Mutational Analysis of a Minibinder Against a SocA-like Panacea Domain

The binder covered a surface of helices and loops on an antitoxin SocA-like Panacea domain-containing protein from Actinomycetes. This surface combined a loop bearing adjacent phenylalanine and leucine side chains with a neighbouring, largely nonpolar patch bordered by polar and charged residues.

Target sequence: MTTIFNVASYILDITGTITTMKLQKLAYYSQAYSLATTGYPLFNEDFQAWRNGPVCPELFAMHRGKFLIRKGEIVLPNTEKLNKDSLTDSQMLIVKKVCEKFAEYSGSDLSARTHREDPWKNAYDVTDGSAICVQKITKTSLKEYYSAHNLLQ

Starting sequence of the 63-residue minibinder: SRAEKENEEMLKAIKEVLEKYKDKIKVDEEMKKKATNVVFSNLVDNPEQAKEVLEKWIKKLIQ

Co-folded model of the target and the binder:
């Protein structure tokens, strides 16, 4: 089991500079694909249903205030270091396949895609009209939906 | 790159809103930096959302 930070760093190794919106959605789809194809998550951190699609708050804290994010720009607090060796070869392949599938998609395209999918739709809470979401997108909902709706077909 | 073009469009939208309110707020480099941070910290995906977020924030400043 790795962390979303190691996965996000690996995503940036593959993609180069992307929007922070695209980074969040690629991390989301990587987790969804892992759960659908292996039954296991890449990482324990969960996504929340925000106005513009799924967001992991822990990852958001690393890119808050940025529109663009570049390779090497994920920096952990308190001298903690990323551990790129924490991903297995099969986990790296999962992330690579997701990044390749969505290579030509913008963050906006991916946000719109998630709006049409049950995990975000069923969790999204608009009670206060803000971007803040009170509902988590569960790993169970990801596994069920993306097993039935193969991302790569 | 498309991401860089999107970034330029977002920055243009921010400038447009600041110009709209220049008679009610002081638009200096500190304000421009705060406005940009506010917009990008809301994880918006287009110029229209950026304008909405920023106008809401500016209206709170004026009150």
């Amino acid at each position: 089991m790795t962390t979303i930070f190691n996965v996000a760093s690996y995503i940036l190794d593959i993609t180069g500079t992307i929007t922070t919106m695209k980074l969040q959605k690629l991390a989301y789809y990587s987790q969804a694909y892992s759960l659908a194809t292996t039954g296991y998550p890449l990482f324990n951190e969960d996504f929340q249903a925000w106005r513009n699609g799924p967001v992991c708050p822990e990852l958001f804290a690393m890119h808050r205030g940025k529109f663009l994010i570049r390779k090497g720009e994920i920096v952990l607090p308190n001298t903690e270091k990323l551990n790129k060796d924490s991903l297995t070869d099969s986990q790296m392949l999962i992330v690579k396949k997701v990044c390749e599938k969505f290579a030509e998609y913008s963050g906006s395209d991916l946000s719109a895609r998630t709006h049409r999918e049950d995990p975000w739709k069923n969790a999204y809470d608009v009670t206060d009209g803000s971007a803040i979401c009170v509902q988590k997108i569960t790993k169970t909902s990801l596994k069920e939906y993306y097993s039935a709706h193969n991302l790569l077909q | 790159s498309r991401a860089e073009k999107e970034n330029e469009e977002m920055l243009k939208a921010i400038k447009e809103v600041l110009e709209k309110y220049k008679d009610k707020i002081k638009v200096d480099e500190e304000m421009k930096k705060k406005a940009t941070n506010v917009v990008f910290s809301n994880l918006v995906d287009n110029p229209e959302q950026a304008k909405e977020v920023l106008e809401k924030w500016i209206k709170k400043l004026i009150q």

All structures and outcomes described here were computed predictions, and none was measured in the laboratory. Each variant was made from, and compared with, the current lead, which was initially the starting design. Mutations were carried forward only where stated.

1. The first variant combined A3M, N7E and F40L. In helix 1, A3 had touched target I18, and N7 target F67 and L68, while F40 in helix 2 lay against target G65, K66 and F67. With these mutations, the binder likely ranked far below the current lead. No reliable binding arrangement emerged, and the loss could not be assigned to any one mutation.

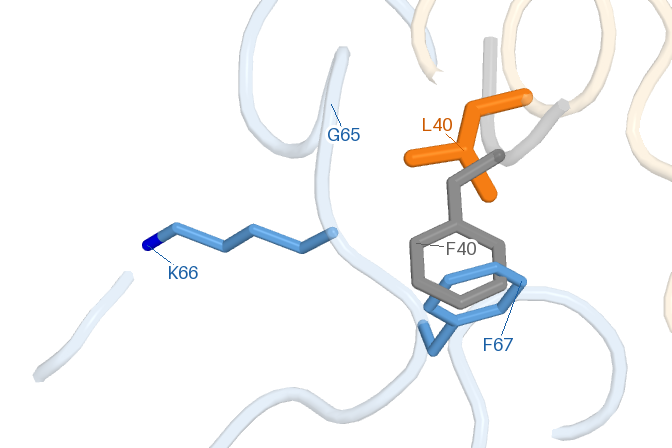
F40L is shown with target G65, K66 and F67, with the old side chain in gray, the new one in orange and target residues in blue. Dashes in these pictures mark polar contacts in a single prediction; a bond that most other predictions lack is treated as absent in the text.

2. Q49Y replaced a helix 3 glutamine that hydrogen-bonded to target N52. In the prediction, this variant seemed to bind less strongly than the current lead. Y49 rested against target R51, and the contacts of binder L43 and D45 shifted. The new packing apparently did not compensate for the lost hydrogen bond.

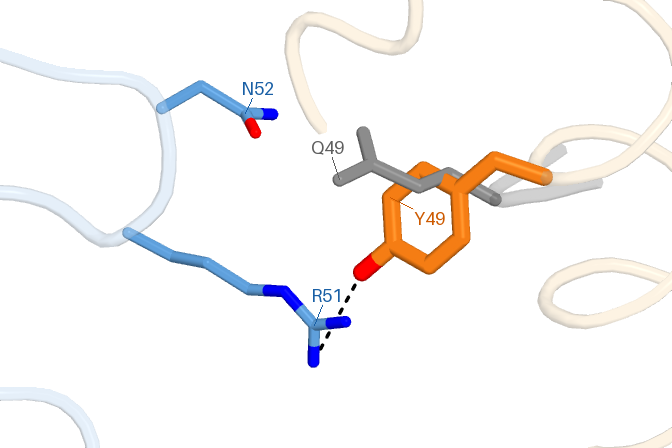
Q49Y is shown with target R51 and N52.

3. Q49V exchanged the same partner of target N52 for a short, branched residue. Carrying Q49V, the binder formed a weaker predicted interaction than the current lead did. Valine made no lasting target contact, probably because it lacked both the reach and the polar tip of glutamine.

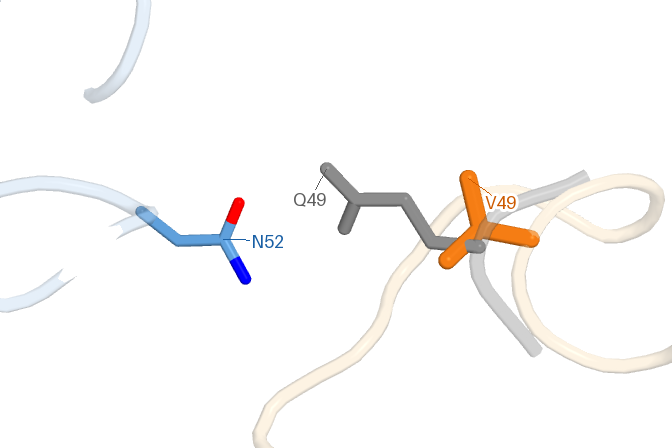
Q49V is shown with target N52.

4. R2D reversed the charge of a helix 1 residue that formed a salt bridge with target D109. Modelling suggested that, upon R2D, the binder lost affinity. D2 found no stable partner, as might be expected of a short carboxylate near an acidic part of the target.

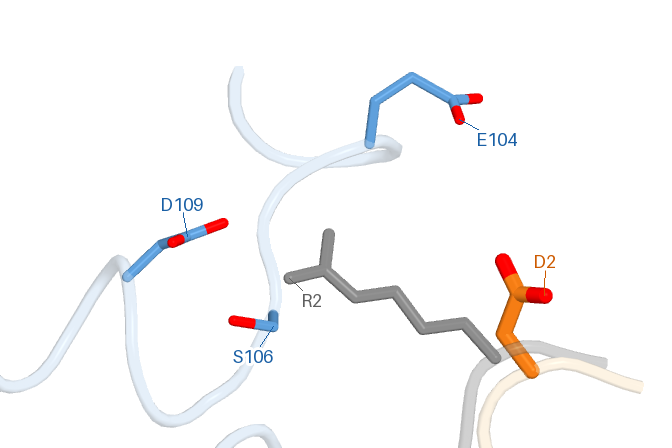
R2D is shown with target E104, S106 and D109.

5. N7M altered the helix 1 asparagine lying against target F67 and L68. Once it was made, the binder was predicted to grip the target more tightly than the current lead. M7 kept both partners, and binder L43 gained contacts with target W50 and F60. A flexible, nonpolar side chain presumably suited its two hydrophobic neighbours better than an amide. N7M was carried forward.

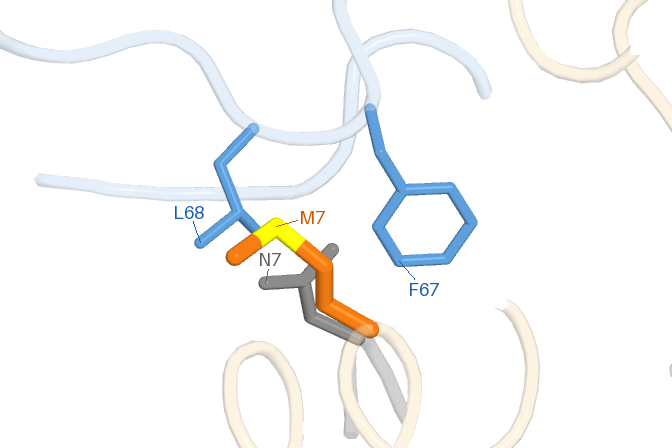
N7M is shown with target F67 and L68.

6. F40V and S41A changed adjacent helix 2 residues: F40 covered target G65 to F67, and S41 hydrogen-bonded to the G65 backbone. With both mutations, the binder likely ranked far below the current lead. V40 kept the same partners, but A41 only grazed target W50 and F60. Losing the ring, the hydroxyl or both probably outweighed a new backbone hydrogen bond from binder N42 to target N52.

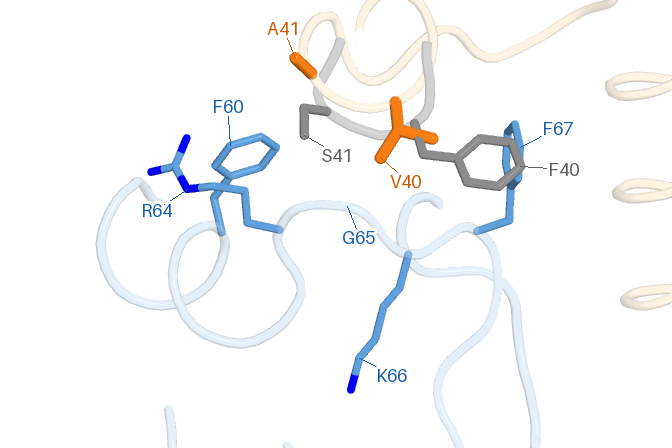
F40V and S41A are shown with target F60 and R64 to F67.

7. E52K reversed a helix 3 charge that had paired with target R51. This variant appeared, as modelled, to bind less strongly than the current lead. K52 made no persistent contact, and binder Q49 no longer rested on R51. The target arginine seemed to favour an acidic partner at this position.

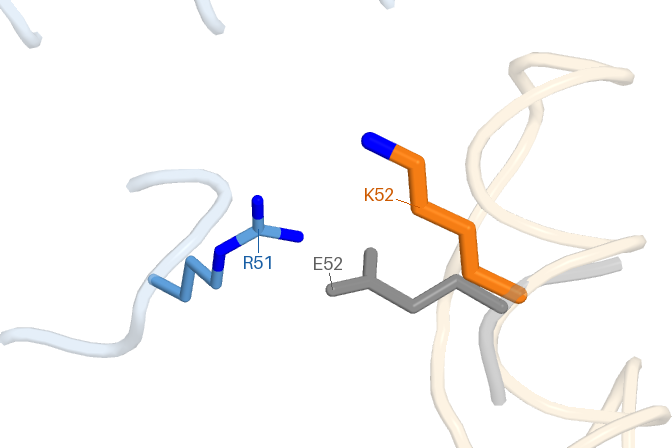
E52K is shown with target R51.

8. E6V, S41T and L43M were made together. E6 had touched target F67, S41 had bonded to target G65, and loop residue L43 had sat among target T20, M21, W50, V55, F60 and H63. Carrying all three, the binder formed a far weaker computed interaction than the current lead did. V6 still met F67, T41 lost the hydrogen bond, M43 traded target T20 and V55 for Q24, and binder D45 changed its contacts. The lost bond was a plausible cause, although it was not isolated.

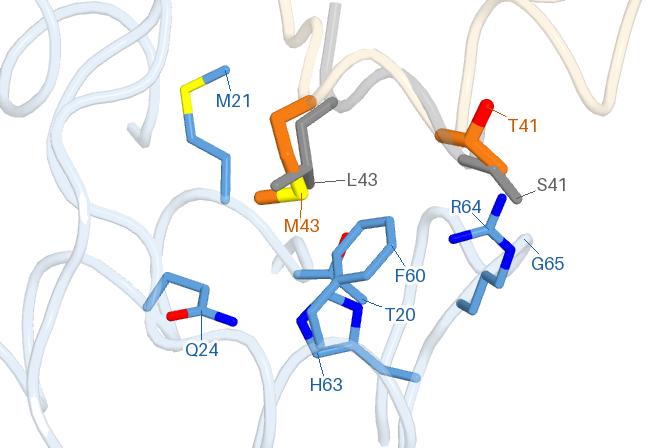
L43M and S41T are shown with target T20, M21, Q24, F60 and H63 to G65.

9. E4D, F40L and E52R altered residues that had, respectively, brushed target L68, covered target G65 to F67 and paired with target R51. Modelling suggested a large loss of affinity, and the binder could not be placed with confidence. Both variants containing F40L behaved this way, casting suspicion on it, but a positive charge near R51 may also have contributed.

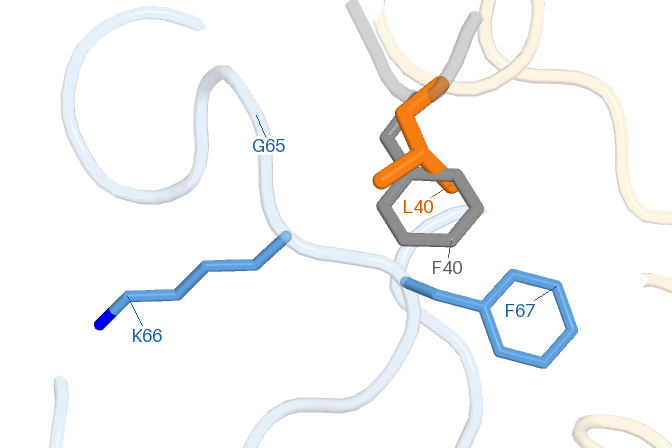
F40L is shown with target G65, K66 and F67.

10. E6K and E52G removed two glutamates, one against target F67 and the other paired with target R51. Once both were made, the binder was expected to grip far more loosely than the current lead. K6 still touched F67, but the salt bridge vanished, binder Q49 lost target R51 and N52, and binder K56 lay near the like-charged R51. Disruption of this polar cluster offered a likely explanation, without excluding a role for E6K.

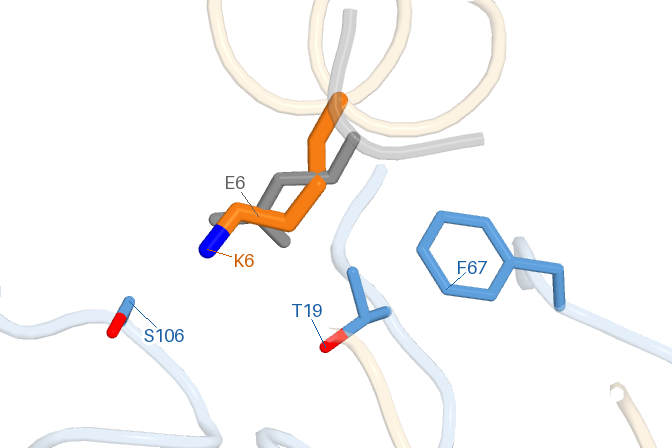
E6K is shown with target T19, F67 and S106.

11. V44P and D45E changed the binder loop, where V44 had skimmed target M21 and N52, and D45 had hydrogen-bonded to target S108. With this pair, the binder likely ranked above the current lead. P44 remained peripheral, whereas E45 touched target N52, bonded to S111 and made a backbone hydrogen bond with S108. Binder R2 also regained its salt bridge with target D109. The longer glutamate, a loop stiffened by proline, or both may have helped. Both mutations were carried forward.

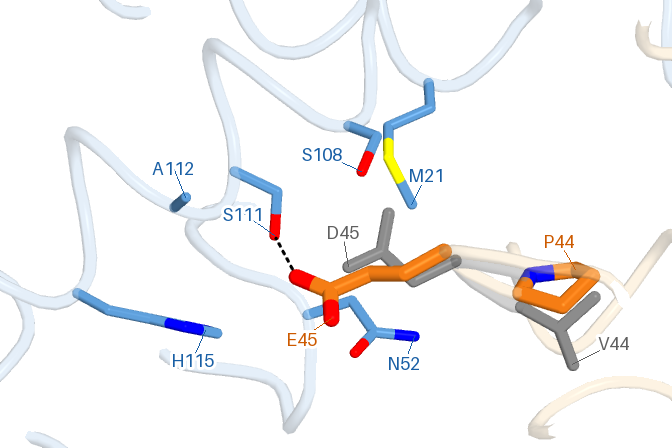
D45E and V44P are shown with target M21, N52, S108, S111, A112 and H115.

12. The next variant combined A3E, E4D and L43F. A3 had grazed target T19, F67 and L68, E4 had grazed L68, and L43 had contacted target T20, M21, W50 and V55. The variant seemed, by prediction, to bind about as strongly as the current lead. E3 settled against target I18 and L68, D4 stayed marginal, and F43 gained target Q24, F60 and H63 but lost W50. Binder R2 and M7 lost target D109 and L68, respectively, so gains and losses may have cancelled.

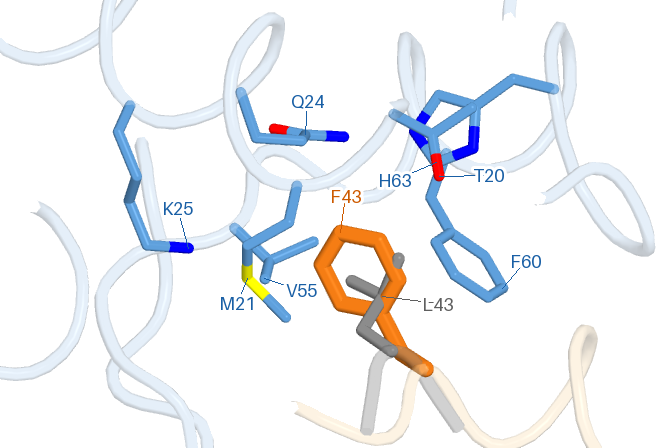
L43F is shown with target T20, M21, Q24, K25, V55, F60 and H63.

13. F40Y added a hydroxyl to the ring covering target G65, K66 and F67. Carrying F40Y, the binder formed a weaker modelled interaction than the current lead did. The contacts were unchanged and did not explain the result, although partly burying a polar group may have been costly.

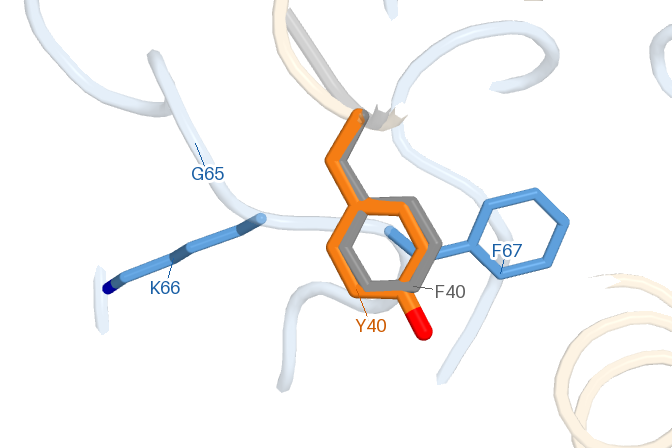
F40Y is shown with target G65, K66 and F67.

14. M7L and Q49E changed the methionine against target F67 and L68 and the glutamine engaging target R51 and N52. Modelling suggested that the binder retained its affinity. L7 kept both partners, while E49 preserved the hydrogen bond to N52 and formed a salt bridge with R51. Each apparently conserved the useful chemistry, though opposing effects could not be excluded.

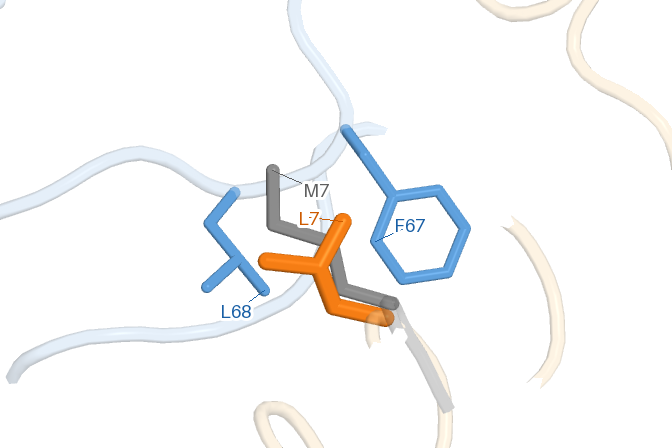
M7L is shown with target F67 and L68.

15. A3E and L43F were next combined with E45A. A3 had made only glancing contacts, L43 had met target T20, M21, W50 and V55, and E45 had engaged target N52, S108 and S111. Once these mutations were made, the binder was predicted to grip more tightly than the current lead. E3 met target I18 and L68, and F43 added target Q24, F60 and H63 while keeping W50. A45 touched only target N52, and binder R2 left target D109 to lie near the like-charged K22. Comparison with variant 12 hinted that alanine let the ring seat more fully, although that variant also carried E4D. All three mutations were carried forward.

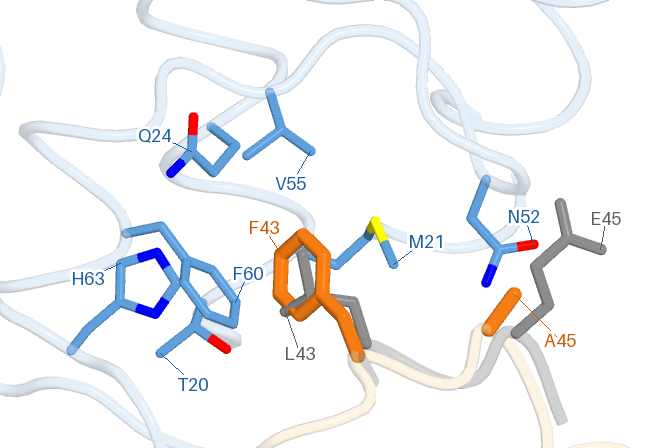
L43F and E45A are shown with target T20, M21, Q24, N52, V55, F60 and H63.

16. F40R put a charged chain in place of the ring against target G65, K66 and F67. With F40R, the binder likely ranked far below the current lead. R40 touched G65 and hydrogen-bonded to its backbone but lost K66 and F67, suggesting that a polar bond could not replace the ring's packing.

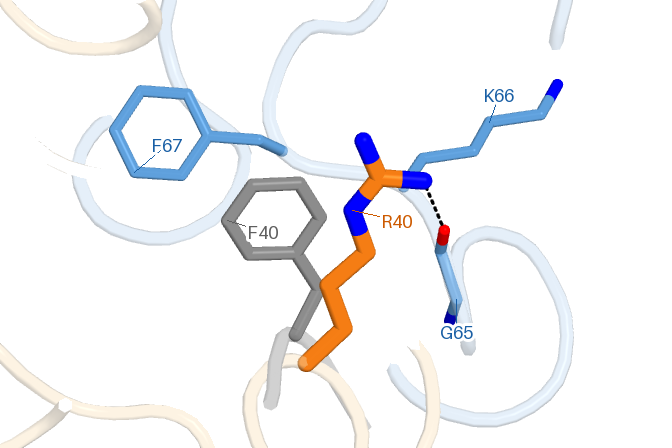
F40R is shown with target G65, K66 and F67.

17. E6L and Q49M introduced nonpolar residues where E6 had touched target F67 and Q49 had engaged target R51 and N52. In the prediction, this variant seemed to bind far less strongly than the current lead. L6 kept F67, whereas M49 lost R51 and touched N52 without a hydrogen bond. That loss was consistent with Q49Y and Q49V, but E6L may have shared responsibility.

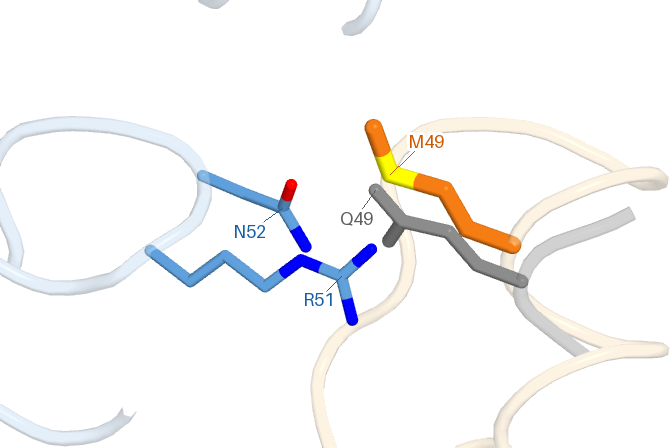
Q49M is shown with target R51 and N52.

The best design overall was variant 15, which differed from the start by A3E, N7M, L43F, V44P and D45A. It ranked far above the starting design, and its interface was predicted with confidence.

Final sequence: SREEKEMEEMLKAIKEVLEKYKDKIKVDEEMKKKATNVVFSNFPANPEQAKEVLEKWIKKLIQ

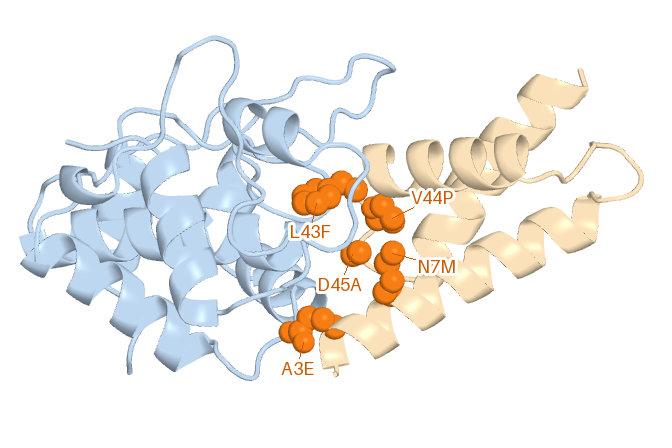
The final complex is shown with the target in pale blue, the binder in pale orange and the side chains that differ from the start as orange spheres.

Overall, the predictions favoured nonpolar cover for target F67 and L68, supplied by binder M7, M10 and F40. Leucine appeared acceptable at position 7, but every variant replacing F40 fared worse, even with tyrosine. Binder F43 was favoured against the patch around target M21, W50 and F60, though only in combination with binder E3 and A45, in a loop containing P44.

Around these hydrophobic contacts, the predictions favoured serine at binder position 41 for the target G65 backbone, glutamine or possibly glutamate at 49 for target N52, glutamate at 52 for target R51, and arginine over aspartate at 2. They argued against losing those hydrogen bonds or reversing those charges. Replacements of binder E6 occurred only alongside other mutations, all in much poorer variants, so retaining it was the cautious choice.